# Designing a minibinder against orotate phosphoribosyltransferase

The binder covers a mixed surface on orotate phosphoribosyltransferase from Alphaproteobacteria: a loop rich in threonine and glycine, the charged helix that follows it, and a hydrophobic patch on nearby strands.

Target sequence: MDSSANFDFSYKRQKLLSIIARRSLLRGEFRLTSGRSSNFFIDLKKTMLDPEGGSLLADLLFEMIKAEDVDCIGGMETGAIPLVAALCLRSWPEKPLKGFFIRKENKGHGTDQQVDGLLDPGSRVILFEDVTTTGGSALRAVDEARRNQCTILKVITVVDRLEGAEENFRTAGVPFEALFIRRDFD

The starting design has 66 residues in two helices: DDDDDEALDLELAEIAEQIADLIELYIEAVNSGDGNPDKLAYILWLIFEFLAEFIEAWRERKKRKQ

Co-folded model of the target and the binder:
């Protein structure tokens, strides 16, 4: 029996990469005569709802945060919701984490109408995102959590497309980490 | 109120970039002859989803300007 040798962040990360490439990657099949790379898009829902993919995501993301002094986790609707739910489940009972998400549009009055789930004032929060380009969605979630008197420890994305997010988070003073970057899919 | 416009503007740009990428993929699929009906419908549905998200973010930005 070798339970510690079976857990390997690098191994699980590589397995997840192959699942994302197989399930979630939409890539153009046309190459320009100029030699430009074809466009691609990542629909991460296809991986999140794959039983192996979802399990690897939960294991890896939980490993990234379990040593943090975090009270709860969240993200912007809609892409982050499956990630938050999977992490809440994975966190029990080892390090219980409550979850929430932020609506894109306030359907009523006050800031409470934009928060769904469990977010208590004064919480220390880590925010999650499925795919990041500029980081605007996650930065908006940062602003909304702060309006609820919360401290943002960091933002974690599953895939950073390398389209300016890192600089935008740095300018905003928000720590940012990515599990994968665009170049991982080349 | 305050600095919300900056994050919302970045979010609108983020969604717009994803819509543009999906439109290009749709056009490539049609032009290459690789666009079976199921693939084209899937890409169109993704475009619709992101358009809905764009409209929601845009409406929220408009509300905060008032």
């Amino acid at each position: 029996m070798d339970s510690s040798a079976n857990f390997d962040f690098s191994y699980k990360r590589q397995k997840l990469l192959s699942i994302i490439a197989r399930r979630s990657l939409l890539r153009g099949e046309f190459r320009l005569t100029s030699g430009r790379s074809s466009n691609f898009f990542i629909d991460l829902k296809k991986t999140m709802l794959d039983p192996e993919g979802g399990s690897l995501l939960a294991d890896l993301l939980f490993e990234m945060i379990k040593a943090e002094d975090v009270d709860c986790i969240g993200g912007m609707e809609t892409g982050a919701i499956p990630l938050v739910a999977a992490l809440c489940l994975r966190s029990w009972p080892e390090k219980p984490l409550k979850g929430f998400f932020i609506r894109k549009e306030n359907k009523g009055h006050g800031t409470d109408q934009q928060v769904d789930g469990l977010l208590d004032p004064g919480s220390r929060v880590i925010l999650f995102e499925d795919v990041t380009t500029t980081g605007g969605s996650a930065l908006r979630a940062v602003d909304e959590a702060r309006r609820n008197q919360c401290t943002i420890l960091k933002v974690i994305t599953v895939v950073d497309r390398l389209e300016g997010a890192e600089e935008n988070f740095r300018t905003a003073g928000v720590p940012f980490e990515a599990l994968f970057i665009r170049r991982d899919f080349d | 109120d305050d600095d919300d416009d900056e994050a919302l503007d970045l979010e609108l740009a983020e969604i717009a970039e994803q819509i543009a990428d999906l439109i290009e993929l749709y056009i490539e699929a049609v032009n290459s002859g690789d666009g079976n009906p199921d693939k084209l419908a899937y890409i169109l549905w993704l475009i619709f989803e992101f358009l809905a998200e764009f409209i929601e973010a845009w409406r929220e930005r408009k509300k905060r300007k008032q």

Every gain, loss or lack of effect described here is a computed estimate, and the structures too are modelled rather than measured. Each round is compared with the parent sequence, the best design up to that point.

Round 1. L22R+E24N+E56H+R64K alters both helices. Binder Leu22 rests on target Phe41, Glu24 hydrogen-bonds to target Asn39, Glu56 lies against target Glu105, and Arg64 reaches target Gln114 and Glu144. Predicted affinity decreases sharply, and the binder can no longer be placed reliably. A charge on the Phe41 patch is a plausible cause, though the four changes cannot be separated.

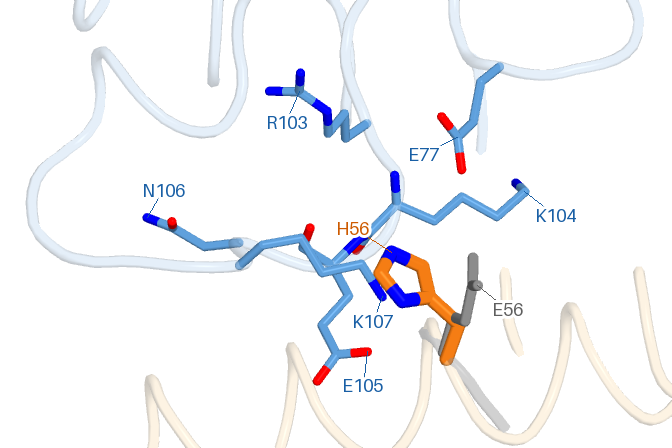
E56H laid onto the parent's pose, with the old side chain gray, the new one orange, and target residues including Glu77 and Glu105 blue. In every panel, a dashed line is a polar contact in that particular model; the text follows the consensus of the predictions, so the two can differ.

Round 2. F50Y+E56L changes binder Phe50, which touches target Phe41, and Glu56, which sits by the target's acidic Glu77 and Glu105. The variant ranks better and becomes the parent sequence. The tyrosine still meets Phe41, and the leucine still meets Glu105. Relief of repulsion from Glu77 may explain the gain, but the tyrosine could also contribute.

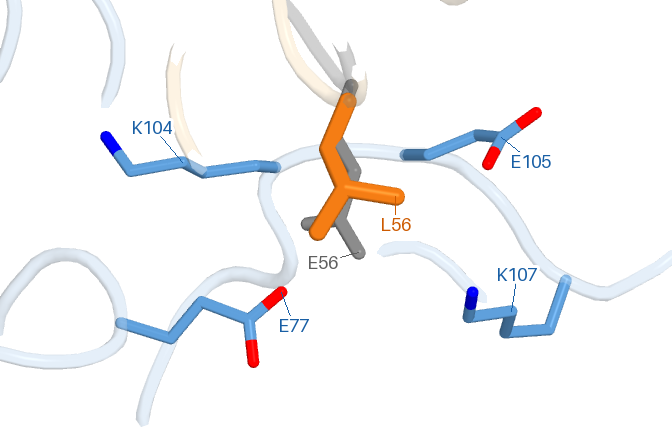
E56L with target Glu77, Lys104, Glu105 and Lys107.

Round 3. In E14K+L25M, the outgoing Glu14 hydrogen-bonds to the backbone of target Thr133, Thr134, Gly135 and Ser137, while Leu25 covers target Leu26, Arg27 and Asn39. The pair is expected to hurt badly, and no dependable complex emerges. Backbone amides in such a loop can cradle a carboxylate but suit a positive amine poorly, so the lysine is the likelier cause.

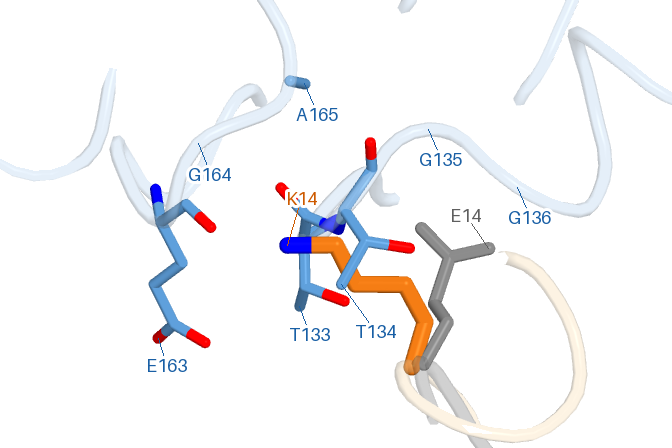
E14K laid onto the parent's pose, beside target Thr133 to Gly136.

Round 4. D3S+E60A replaces binder Asp3, which has no stable partner, and Glu60, which touches target Glu105 and bonds to the backbone of Asn106. This design ranks worse. Both new residues only graze the target, and binder Lys63 also lets go of Glu105 and Asn106, suggesting a looser hold by the end of the second helix.

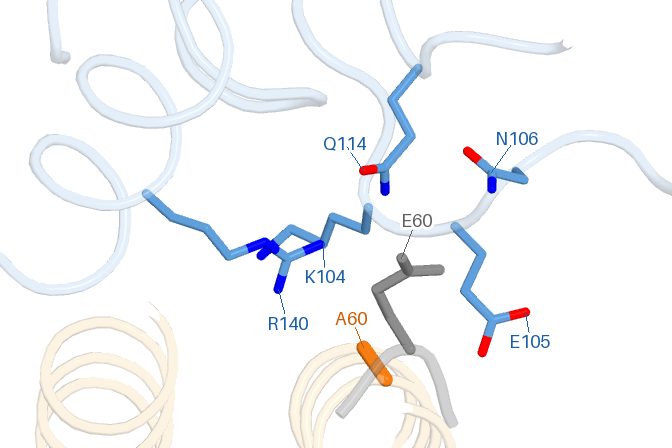
E60A with target Lys104, Glu105, Asn106 and Arg140.

Round 5. E17R+L46M changes binder Glu17, near the like charge of target Glu163, and Leu46, which leans on target Asp43. Predicted affinity decreases. The arginine forms a salt bridge with Glu163 but approaches target Arg161, so it may trade one repulsion for another. The methionine adds contacts with target Leu26 and Phe41, and its own effect is unknown.

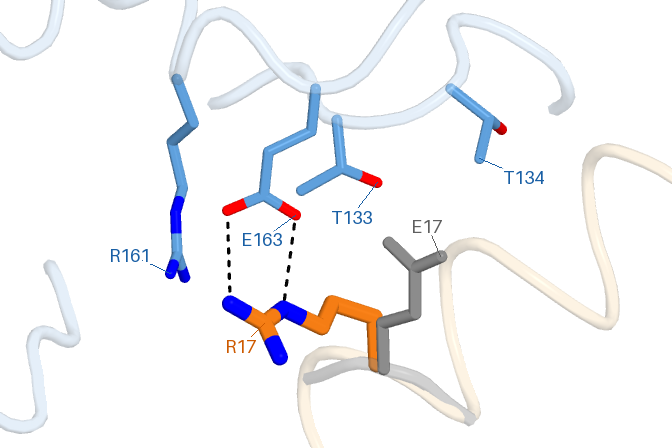
E17R with target Arg161 and Glu163.

Round 6. D4L+E6R+E17S removes three binder acids: Asp4 brushes target Arg147, Glu6 has no regular contact, and Glu17 lies near target Glu163. Predicted affinity increases, and all three changes are carried forward. Leu4 now rests on target Asp143, Arg6 bonds to target Asn168 and touches Thr171, and Ser17 bonds to target Glu163. A small neutral hydroxyl plausibly suits the mixed charges near position 17, although the credit belongs to the set.

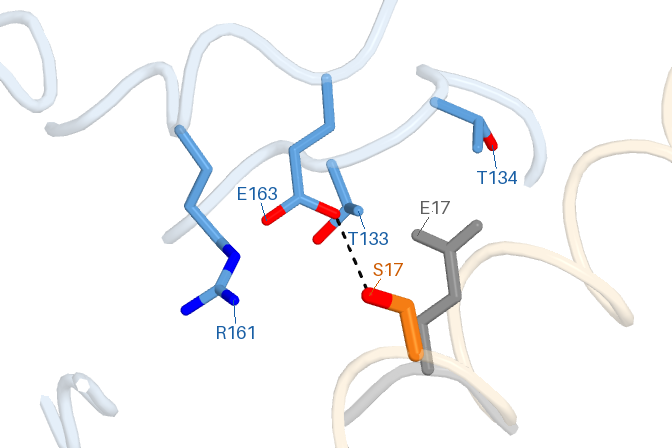
E17S with target Thr133, Thr134, Arg161 and Glu163.

Round 7. D3A+L56I+R59K involves binder Asp3, which skims target Asp143, Leu56, which meets target Glu105, and Arg59, now without a lasting contact. The ranking is essentially unchanged, so the parent sequence stays. The isoleucine reaches target Lys104 as well as Glu105, while the other two make no stable contact. These positions seem to tolerate modest changes.

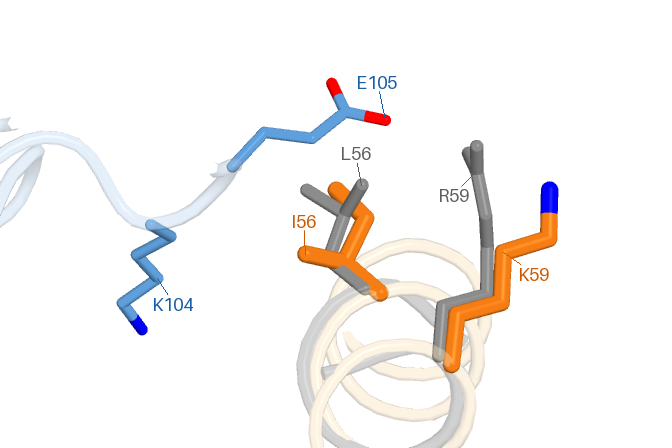
L56I and R59K with target Lys104 and Glu105.

Round 8. E11P+S17I replaces binder Glu11, which forms salt bridges with target Lys104 and Arg140, and Ser17, the partner of target Glu163. The result ranks far worse. Proline touches only target Gly136, isoleucine meets Glu163 without a hydrogen bond, and binder Leu4 and Ala7 lose their contacts with the target helix. Besides removing the bridges, proline probably distorts the first helix.

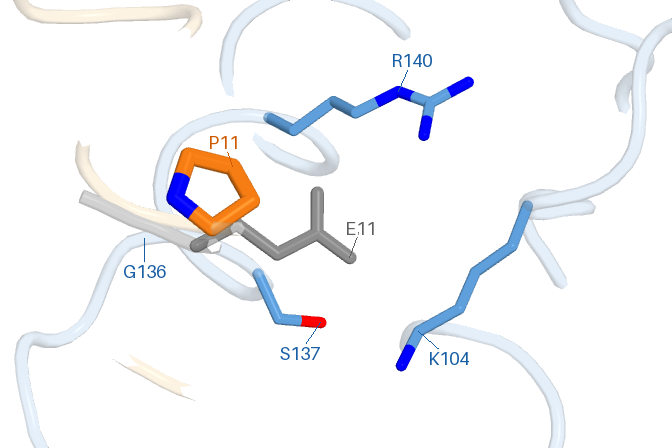
E11P with target Lys104, Gly136, Ser137 and Arg140.

Round 9. A7E+Y50R+L56F changes binder Ala7, tucked against target Leu139 and Arg140, Tyr50 on target Phe41, and Leu56 on target Glu105. A large decrease in predicted affinity follows. Glu7 brings its charge close to target Asp143, which loses contact with binder Leu4. The arginine stays on Phe41, and the phenylalanine hardly reaches Glu105. Repulsion at position 7 and the lost ring at 50 are both possible causes.

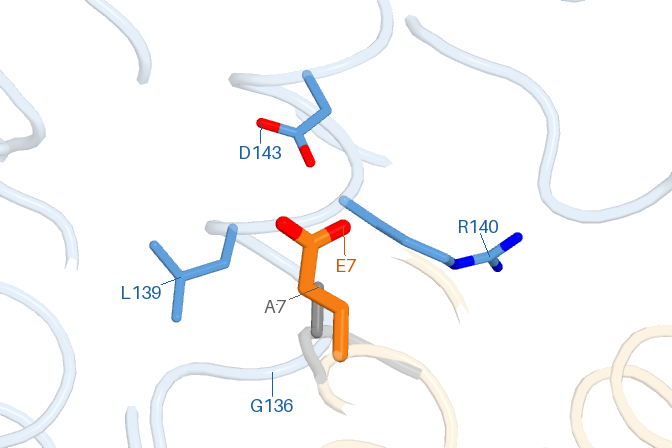
A7E with target Leu139, Arg140 and Asp143.

Round 10. R6N+L10Q+A13T+S17N runs along the binder's first helix. Arg6 contacts target Asn168 and Thr171, Leu10 lies on target Thr134 and Asn168, Ala13 grazes that same Thr134, and Ser17 bonds to target Glu163. Together the changes are expected to hurt. The glutamine makes only glancing contacts and the other three find no steady partner, so polarity alone appears insufficient here.

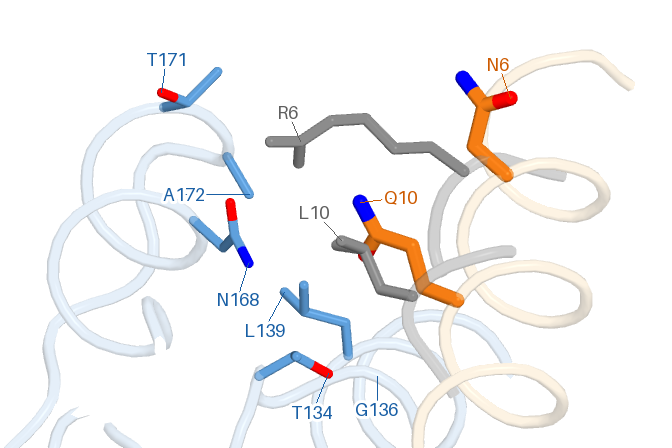
L10Q and R6N with target Thr134, Leu139, Asn168 and Thr171.

Round 11. E11Y+E14Q+L25V+Y42M replaces binder Glu11, paired with target Lys104 and Arg140, and Glu14, held in the target's threonine loop. Binder Leu25 and Tyr42 both touch target Leu26, and the tyrosine also bonds to target Asp43. The variant ranks much worse, with no trustworthy placement. Losing both carboxylates is a likely reason, though the other changes may add to it.

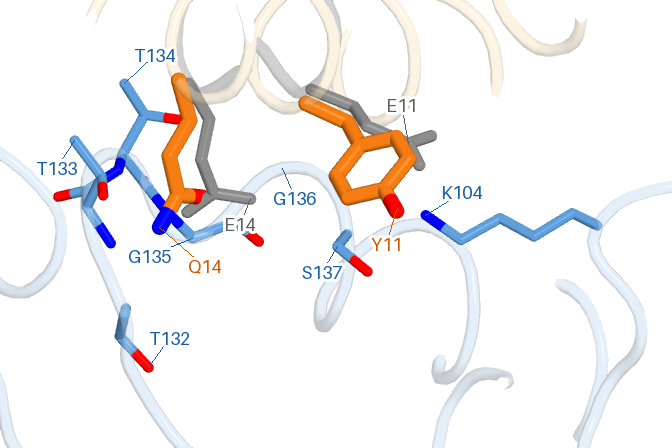
E14Q and E11Y laid onto the parent's pose, near target Lys104 and Thr132 to Ser137.

Round 12. R6Y+L22Y+Y42F changes binder Arg6 at target Asn168, Leu22 on target Phe41, and Tyr42 at target Leu26, Asp43 and Lys46. Predicted affinity decreases steeply, and the binding mode becomes uncertain. Phenylalanine lacks the hydroxyl for the bond to Asp43, and tyrosine may be too bulky at 22, but there are no reliable contacts to confirm either idea.

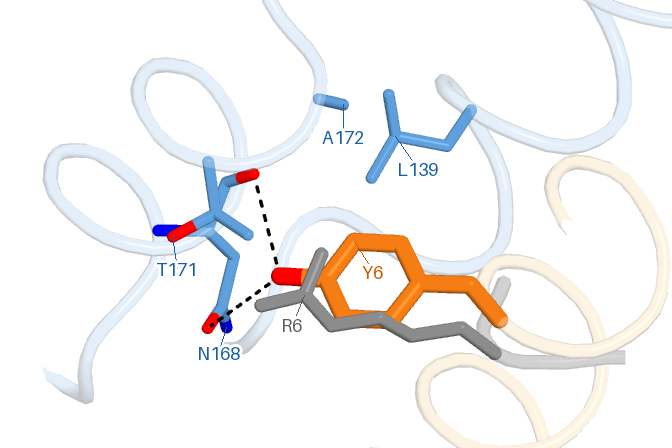
R6Y with target Leu139, Asn168, Thr171 and Ala172.

Round 13. D1N+L8I+A13E+Q18G alters binder Asp1, close to target Asp143, Leu8 on target Arg140, Ala13 at the edge of target Thr134, and Gln18 on target Phe41. The set is expected to help and gives the new parent sequence. Asn1 hydrogen-bonds to target Asp143, and binder Ile8 and Glu11 both lie against Arg140, while Glu13 and Gly18 only skim the target. Turning a repulsion into a hydrogen bond is one reasonable explanation.

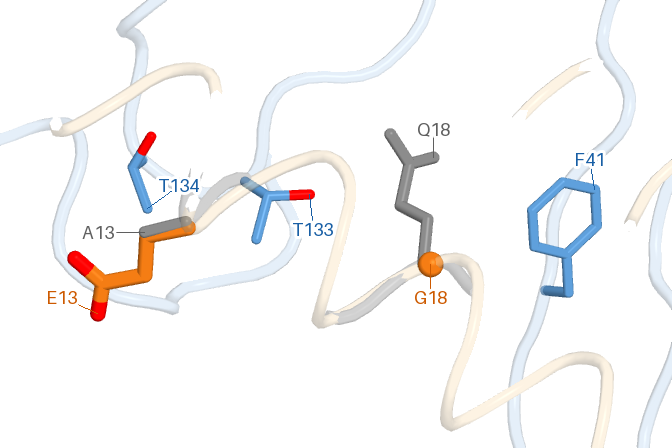
Q18G and A13E with target Phe41, Thr133 and Thr134.

Round 14. G18Q+L25I+E28D involves binder Gly18, just reaching target Phe41, Leu25 on target Leu26, Arg27 and Asn39, and Glu28, bonded to the backbone of target Glu29 and Phe30. Predicted affinity holds about level, and the changes are not kept. Glutamine regains Phe41, isoleucine keeps leucine's partners, and aspartate loses Phe30. Unless these effects cancel, the glycine was not essential to the previous gain.

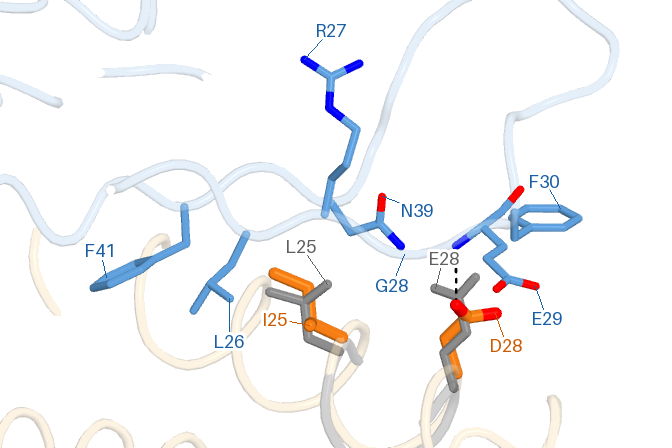
L25I and E28D with target Leu26 to Phe30 and Asn39.

Round 15. E28D+A57V+R64S changes binder Glu28, on target Gly28 to Phe30, Ala57, which brushes target Arg140, and Arg64, which now lacks a steady partner. It ranks about the same, leaving the parent sequence in place. Aspartate touches all three loop residues but bonds only to Glu29. Valine and serine make little or no contact, which may be why they are tolerated.

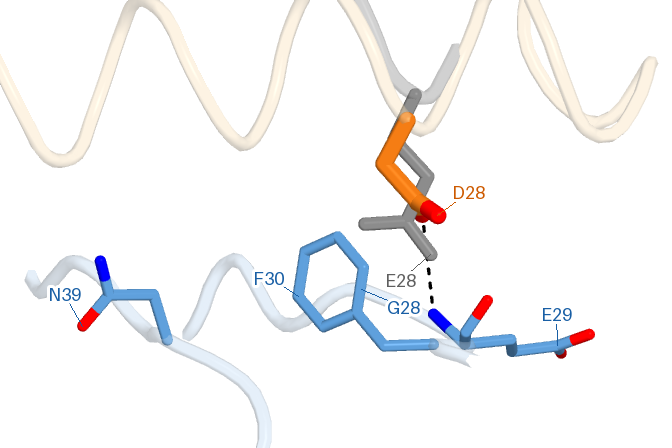
E28D with target Gly28, Glu29 and Phe30.

Round 16. E28D+K39Q+E53D combines the same change at the target's Gly28 loop with changes to binder Lys39, which has no regular contact, and Glu53, paired with target Lys104. Little effect is expected, and the parent sequence is retained. Asp28 scarcely reaches the loop, and Asp53 keeps the Lys104 bridge while binder Glu11 loses it. The backbone bonds made by Glu28 therefore look dispensable.

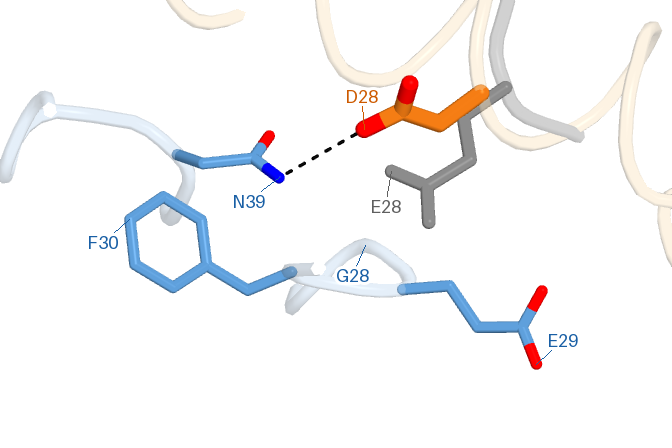
E28D beside target Gly28 to Phe30 and Asn39.

Round 17. E11D+E24K+L25R+E49D changes binder Glu11, bridging target Lys104 and Arg140, Glu24 and Leu25, both against target Asn39, and Glu49, which grazes target Lys45. Predicted affinity decreases greatly. Asp11 keeps only the Arg140 bridge, and binder Glu14 loses its bond to the backbone of target Ser137. Arg25 bonds to the backbone of target Asn39, Lys24 hardly touches that residue, and Asp49 disengages. The shorter acid at 11 may shift the helix, though the new positive charges could matter as much.

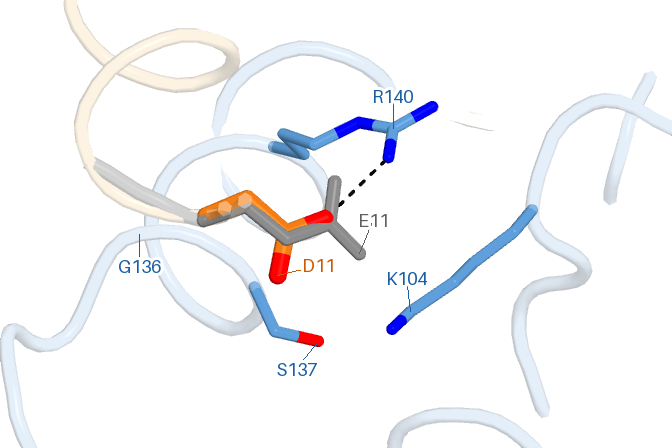
E11D with target Lys104, Ser137 and Arg140.

Round 18. E11L+E24R replaces binder Glu11, between target Lys104 and Arg140, and Glu24, on target Asn39. This pair ranks far worse and yields no reliable complex. Leucine cannot form salt bridges, which offers a likely explanation. However, every variant with a change at 24 also fares badly, so neither position can take all the blame.

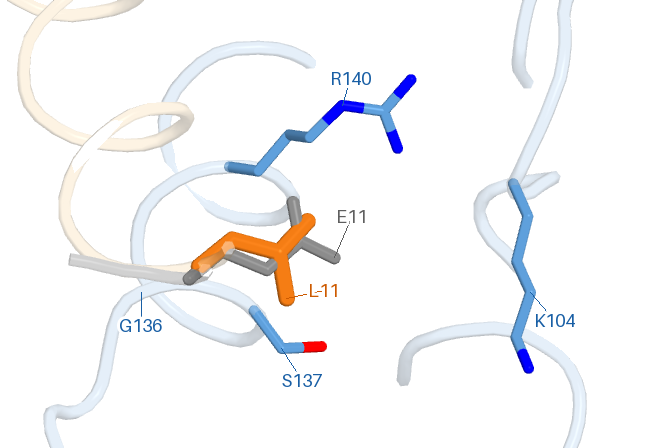
E11L with target Lys104, Gly136 and Arg140.

The best design overall comes from round 13. It carries D1N+D4L+E6R+L8I+A13E+E17S+Q18G+F50Y+E56L, ranks far better than the start, and has a confidently predicted interface.

Final sequence: NDDLDRAIDLELEEIASGIADLIELYIEAVNSGDGNPDKLAYILWLIFEYLAEFILAWRERKKRKQ

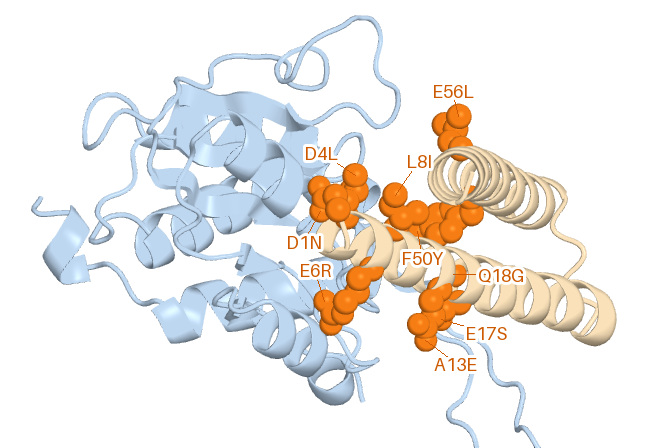
The final complex, with the target pale blue, the binder pale orange, and side chains that differ from the start as orange spheres.

The predictions favor a binder built around two glutamates: Glu14 in the backbone cradle of target Thr133 to Ser137, and Glu11 reaching target Lys104 and Arg140. They also favor keeping hydrophobic Leu22, Leu25, Leu46 and Tyr50 over target Leu26 and Phe41, with Tyr42 bonded to target Asp43. Near the target's Leu139 and Thr134, a small Ala7 and a nonpolar Leu10 appear to fit. Beside the target's acids, the better designs carry neutral residues such as Asn1, Leu4, Ser17 and Leu56, while binder positions 28, 39, 57 and 59 seem tolerant.

The predictions disfavor replacing either central glutamate, putting proline in the first helix, placing arginine against target Phe41, or adding an acid beside target Asp143. Because every round combined several changes, each of these preferences remains an inference.